Student: The target is the bacterial flagellar protein FliT, whose helices mix greasy side chains with many charged ones. How can a 65-residue minibinder cover the greasy parts without burying charges that lack a partner?

The target sequence is: MGLSSAQVLVESLEKKSRILDEIIKENEAQETLLRQDELDLEALDVSADRMGELAEKLELLDEGFEAVYDRIREELIKNKSVYRGEIRRMQELIAEITEKVVGINAARMRNKLQAEKQFKKSRQRIGKATSKMKASQNYYNNMNRLNFVDPQFYDNKK

The starting binder is: MDELFEKFEENWIRFSKSLTSPFPRILELYDFFSDPDPEKIRRILRNFRPIQRFLSRIKRRFKKR

The two are predicted to dock like this:
């Protein structure tokens, strides 16, 4: 009974570490996308959705870990010798996970700042293009294509 | 673009909660079993300060005890 539950805790932490690896890879992909001169907004959107899916997996995993831990906590305390292998493995995994979390936080912060910078530049560039398009549109007022190319893609509403 | 930025903020909030939610339990495992490897403790403490600053920024109640 206790051995099965203690191994469930170990496997839960191993799975968490693997999910953190997926998050690390996704942060690297986002960093690459955000460094491009022209933002691939569709790729960034896909990446954001995948990060949301990974976050949901972690939330469920953490809930399950805490439920099992709460149930066997006293058994682990009373019988440390029986569970020494699992306890040592969990301590190793905690150190590993902590290190990965630190790296993920740093990468996420960098990506957030770069995204803000790129979005700000894109808004300024769009504003410039809109001014030139308005001048051209005044000259070619009768072109249906220009009249129906709506500024709804603008961030700032005129 | 504003919608994409909102997704980034939502993911950030969700990750912050998920990354911080189990840390009291993780740290308790080290305190609770009272059999720490000094090198592992040193490694965790070295990495813990950035996480603790992060937790303080997101969940100040965790540090208010």

Tutor: We can follow that through edits to the binder, comparing each design with the parent sequence, the best one so far. Every structure and binding effect here is a computed prediction, not a measurement. Edited residues belong to the binder, and the partners they touch belong to the target.

Student: What does K7F/E9R/I51T do?

Tutor: The starting binder has no reliable placement on FliT, so the old residues have no known partners. Predicted binding is reduced. The new design cannot be placed either, leaving no contacts to explain the decline.

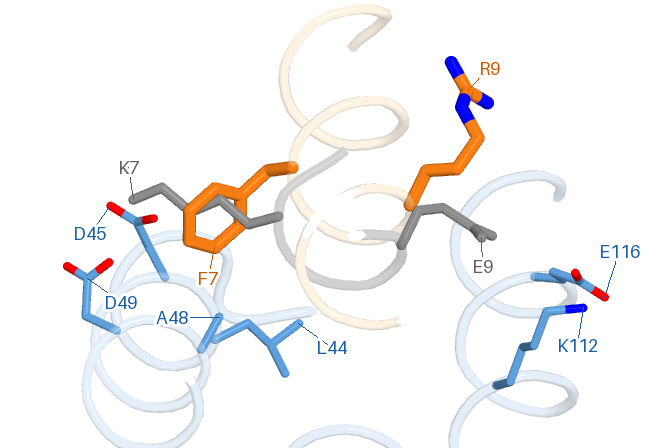
K7F and E9R near target D45, D49 and K112, with old side chains gray, new ones orange and target residues blue. Only one of the repeated predictions is pictured each time, with dashes for its possible hydrogen bonds; the text counts only contacts that most of the models share.

Student: And F15A/S18T/R57Q, again without known partners?

Tutor: Predicted binding is essentially unchanged, and the placement stays uncertain. Losing a ring from a binder that is not docked says little about that ring's worth.

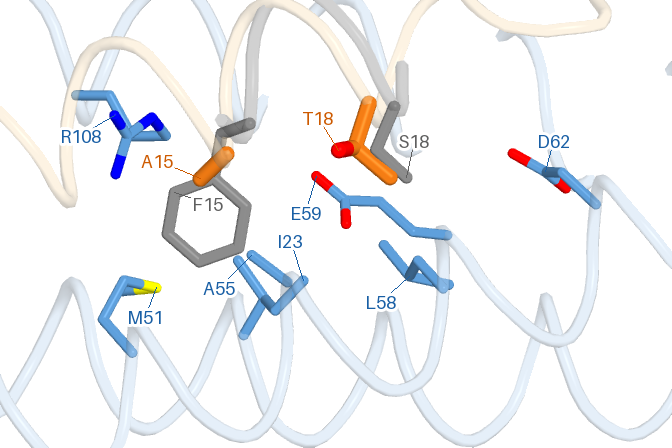
S18T and F15A near target M51, L58 and D62.

Student: What about F8I/R25F/F54T, which removes rings at 8 and 54 and adds one at 25?

Tutor: The modelled interaction stays about as it was. No dependable interface emerges, so the starting binder remains the parent sequence.

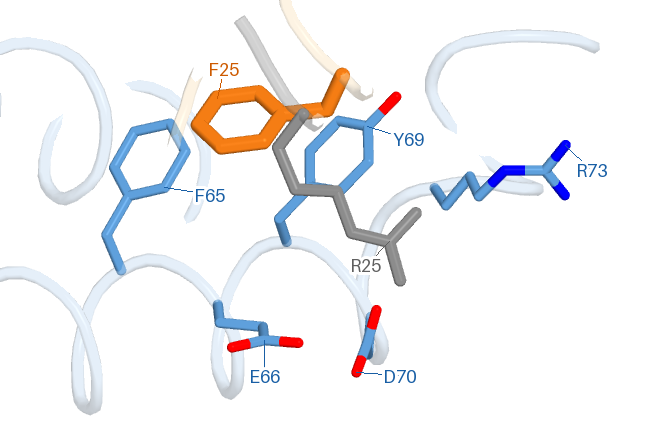
R25F near target E66, Y69 and D70.

Student: L4E/E9D/R43L makes the binder more negative. What follows?

Tutor: It is expected to hurt. With neither version docked convincingly, the loss cannot be traced to particular contacts.

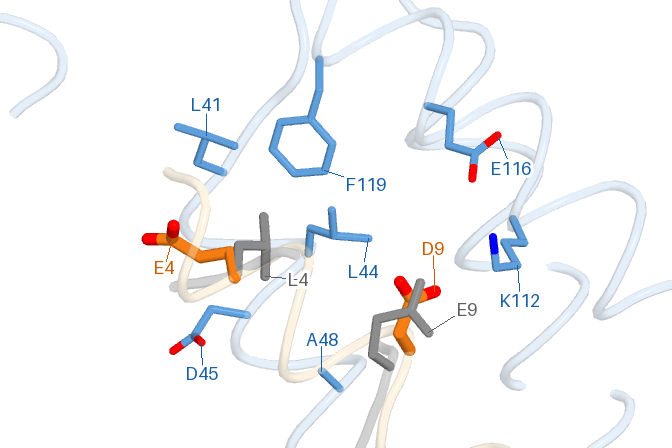
L4E and E9D near target L44, D45 and K112.

Student: How about F23L/I26F/Y30M, which reshapes hydrophobic side chains in the first helix?

Tutor: Predicted binding is greatly improved, and the binder now docks in a credible position. F26 rests against target L13, F65 and I94, and M30 against Q91 and I94, while L23 has no consistent partner. A ring and a flexible methionine plausibly fit this largely nonpolar patch well, though no single edit can take the credit. This becomes the parent sequence.

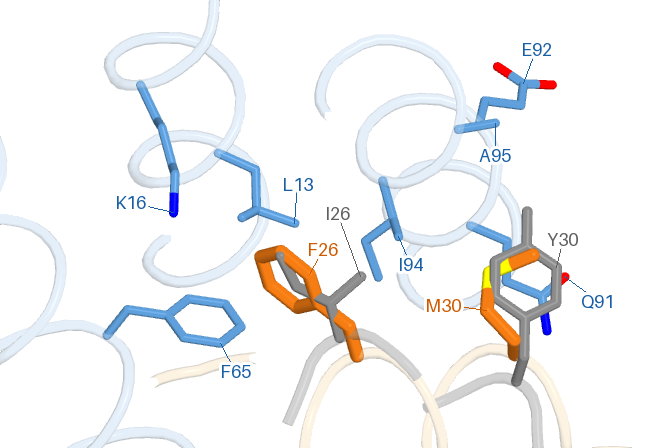
I26F and Y30M near target L13, F65, Q91 and I94.

Student: What happens with E28I/F33Y/D35W?

Tutor: Binder E28 hydrogen-bonds to target Y69 and forms a salt bridge with R73. In the loop, F33 lies against K80, R84, I87 and R88, and D35 pairs with R88. The modelled interaction gets much weaker, and the docking becomes unreliable. Removing carboxylates that face target arginines is a likely cause, although the added tyrosine hydroxyl could contribute.

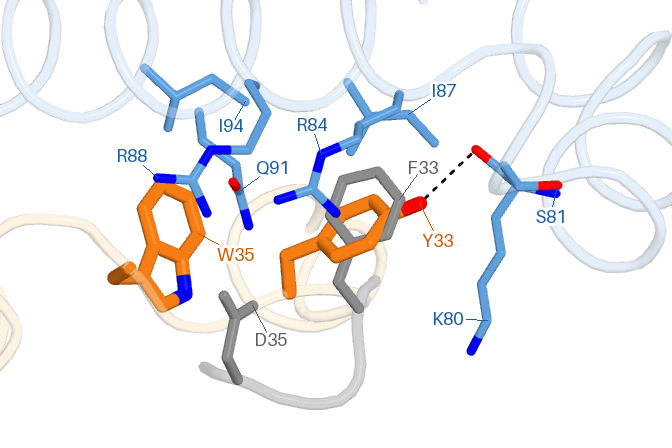
F33Y and D35W near target R84, I87 and R88.

Student: Can the binder take E3R/S18Q/I51L?

Tutor: E3 has no regular partner, and I51 only grazes target V101 and N105. S18 hydrogen-bonds to D62 and the backbone of L58. The edits are predicted to impair binding severely. R3 stays free and L51 sits closer, while Q18 keeps the D62 bond but loses the backbone one. Binder W12 also leaves target I104 and N105. Glutamine may be too long for the spot that serine fills.

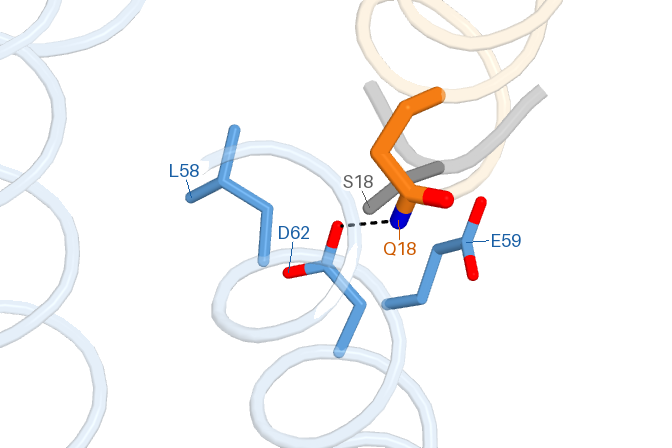
S18Q beside target L58, E59 and D62.

Student: What of M1D/E3I/R25P?

Tutor: M1 touches target L41 and F119, E3 is unengaged, and R25 lies along E66 and Y69 while pairing with D70. Predicted binding falls sharply. D1 trades its greasy contacts for a hydrogen bond to S122, I3 finds no partner, and P25 retains only Y69. Proline lacks a backbone NH and may distort the helix, which could explain why binder W12 and S18 lose contacts too.

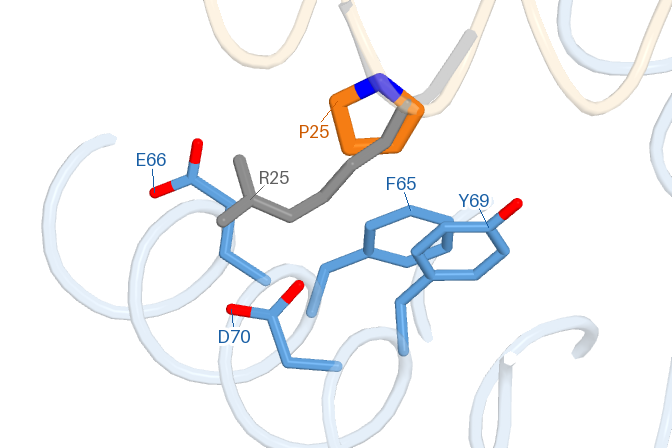
R25P beside target E66, Y69 and D70.

Student: Where does D2K/F5K/F33S lead?

Tutor: D2 has no lasting contact, F5 leans on target A115, E116 and F119, and F33 covers the patch around I87. This is expected to hurt. The binder shifts, with K2 unpaired, K5 touching only F119, and S33 hydrogen-bonding to Q91. That bond probably cannot repay the nonpolar surface lost with the rings.

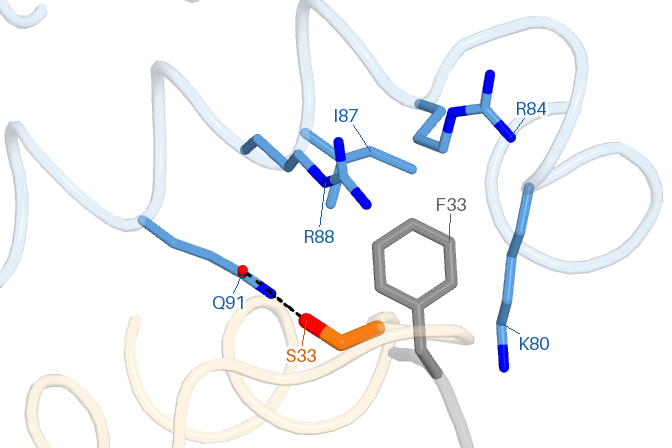
F33S near target R84, I87 and Q91.

Student: And E28V/L29A/R43Q?

Tutor: E28 holds target Y69 and R73, L29 nestles against Y69, M90 and I94, and R43 forms a salt bridge with E99. Predicted binding is greatly reduced, and no trustworthy placement survives. The design gives up charge pairing and hydrophobic bulk together, so either loss could be responsible.

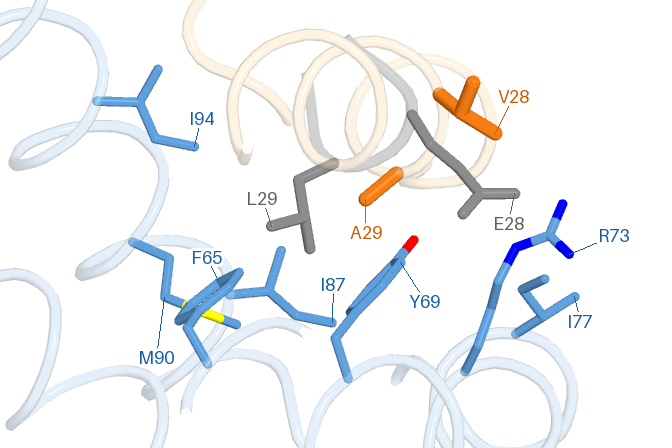
L29A and E28V near target Y69, R73, M90 and I94.

Student: How does F33W/D35N/I44L compare?

Tutor: F33 and D35 both meet target R88, and binder I44 touches T98. The modelled interaction gets weaker. L44 keeps T98, and W33 keeps K80, R84 and I87 while adding a hydrogen bond to Q91. Neither W33 nor neutral N35 engages R88, however, which may account for the decline.

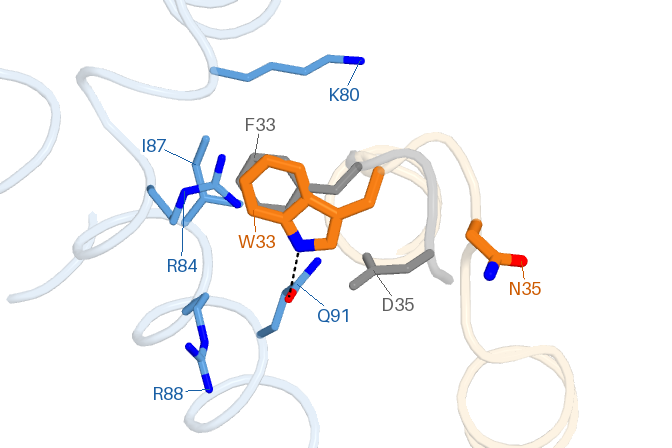
F33W and D35N near target I87, R88 and Q91.

Student: What comes of R25F/N47V/I51L?

Tutor: R25 has its salt bridge with target D70, N47 hydrogen-bonds to E99 and touches V102, and I51 skims V101 and N105. Predicted binding is improved. F25 lies across E66, Y69 and D70, V47 meets T98, V101 and V102, and L51 remains marginal. Added nonpolar contact seems to outweigh the lost polar bonds, though the edits' shares are unknown. R25F did not rescue the undocked binder earlier, so any benefit probably depends on context. This is now the parent sequence.

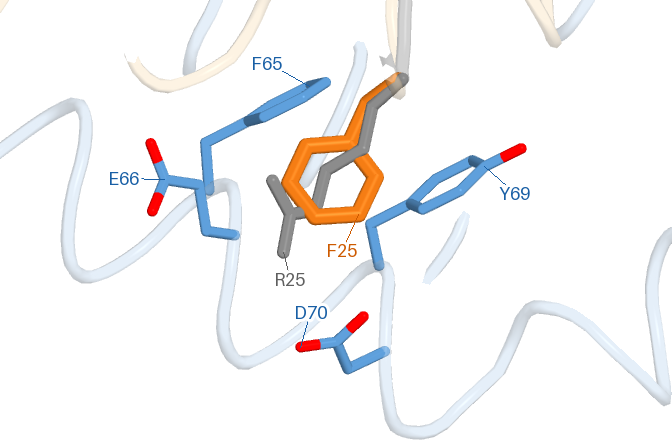
R25F beside target E66, Y69 and D70.

Student: What does K7S/R14H/E28I do to it?

Tutor: K7 forms salt bridges with target D45 and D49, R14 with E59, and E28 with R73. The change is predicted to impair binding heavily, leaving the binder without a believable placement. Lost charge complementarity is the likely reason. Every replacement of E28 so far accompanies such a collapse, but always alongside other edits.

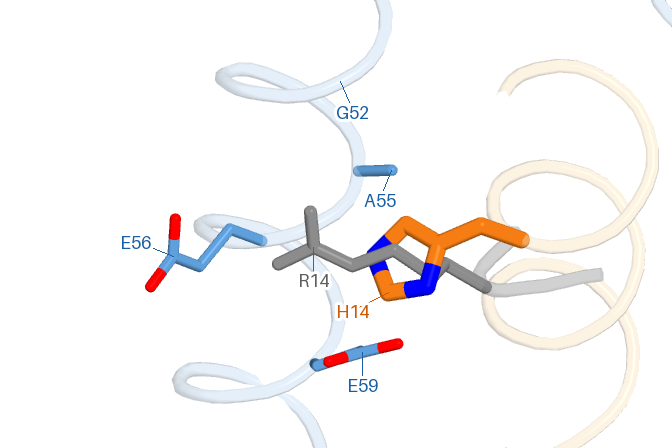
R14H near target A55, E56 and E59.

Student: And F5Y/R14K/F26Q?

Tutor: F5 touches target A115, E116 and F119, R14 runs along A55, E56 and E59, and F26 sits against L13, F65 and I94. The modelled interaction gets far weaker. Y5 keeps only F119, K14 moves its salt bridge to E56, and Q26 keeps only I94. A polar amide probably suits that greasy patch poorly, although even the conservative edits disturb contacts.

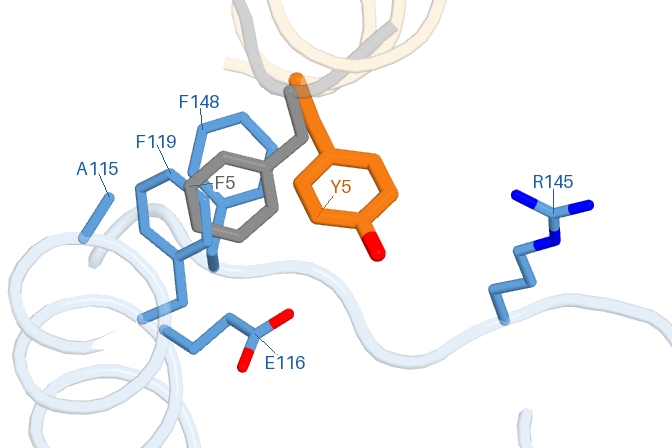
F5Y near target A115, E116 and F119.

Student: How does W12D/L29Y/F32G fare?

Tutor: W12 rests on target I104, N105 and R108, L29 on Y69, M90 and I94, and F32 on L76, I77, K80 and I87. It is expected to hurt considerably. D12 gains salt bridges with R108 and K112, but binder E9 loses its own with R108. Y29 leaves M90 and I94 for L76, I77 and I87, while G32 hardly reaches K80. The new bonds apparently cannot make up for the missing aromatic bulk.

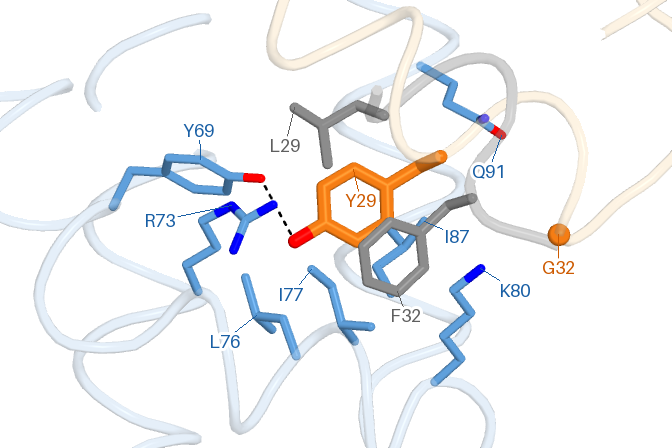
L29Y and F32G near target Y69, L76, I77 and I87.

Student: What about M1H/F8M/I58L?

Tutor: M1 touches target L39 and F119, F8 touches A48, and binder I58 has no stable partner. Predicted binding hardly moves. H1 meets L41, M8 brushes Q30, A48, R108 and A115, and L58 stays free. Binder L4 picks up F119, and E9 pairs with K112, perhaps compensating. These positions look tolerant, and the parent sequence stays.

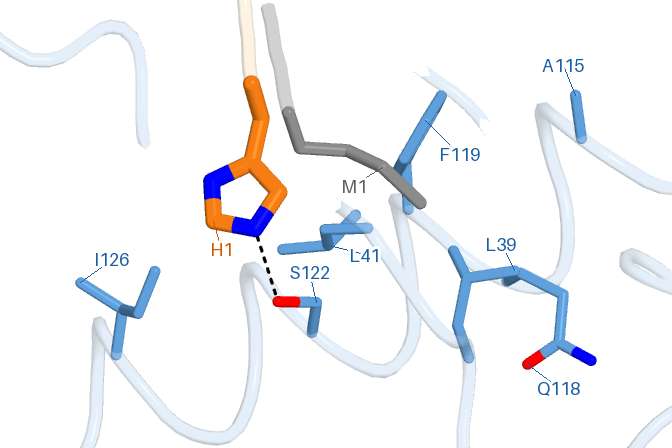
M1H near target L39, L41 and F119.

Student: And F15Y/S21P/F32K?

Tutor: F15 fits among target I23, M51, L54, A55 and L58, S21 hydrogen-bonds to E66, and F32 covers the patch around L76 and I77. Predicted binding is strongly reduced. Y15 keeps I23 and M51 but turns toward I104 and R108, P21 loses the hydrogen bond, and K32 sits near the likewise positive R73. A hydroxyl in a greasy pocket, a helical proline and charge repulsion could each contribute.

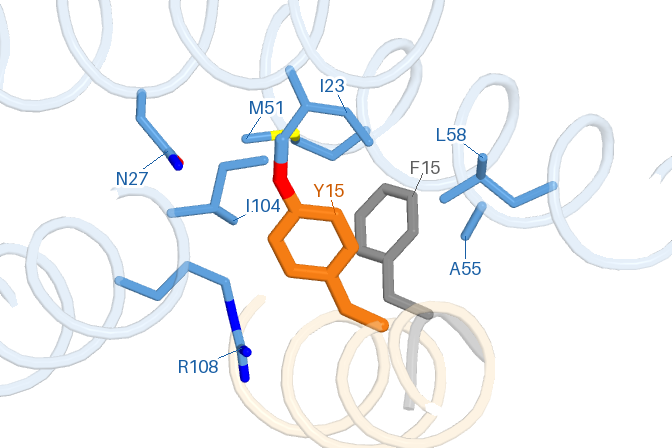
F15Y near target I23, M51, L58 and R108.

Student: Which design comes out best overall?

Tutor: The one carrying F23L/I26F/Y30M and R25F/N47V/I51L. Its predicted binding is far better than the starting binder's, with a confidently modelled interface.

Its sequence is: MDELFEKFEENWIRFSKSLTSPLPFFLELMDFFSDPDPEKIRRILRVFRPLQRFLSRIKRRFKKR

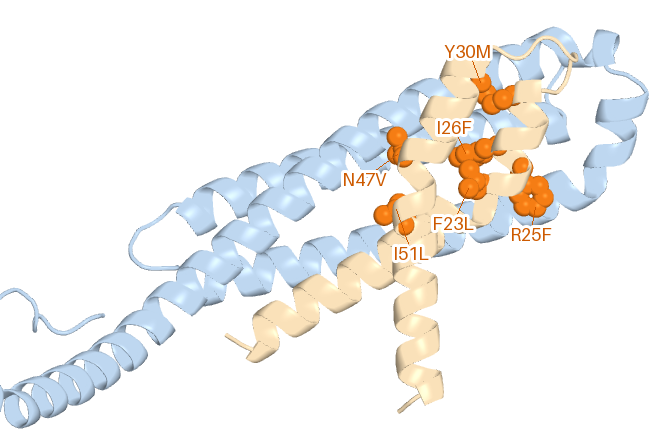
The final complex, with the target pale blue, the binder pale orange and side chains that differ from the start as orange spheres.

Student: So what does FliT want from a binder?

Tutor: The predictions favor a long first helix and adjoining loop that lay hydrophobic side chains along the target. Binder F15 fills the pocket around target M51 and L58, while F26, L29 and M30 gather around I94, and F32 and F33 around I87. Aromatic rings also suit positions 5, 12 and 25. From the second helix, nonpolar I44, V47 and F48 cover the stretch from target I94 to V102.

Around that core, they favor matched charges: binder K7, R14 and R43 facing target carboxylates, and E9, E28 and D35 facing target arginines. Small serines at 18 and 21 supply hydrogen bonds, while positions 1, 8 and 58 appear more forgiving.

Since the edits come in groups, each preference is an inference. Still, the predictions argue against prolines within the first helix, polar or tiny replacements for the core rings, positive charge near target R73, and dropping salt bridges without gaining nonpolar contact in return.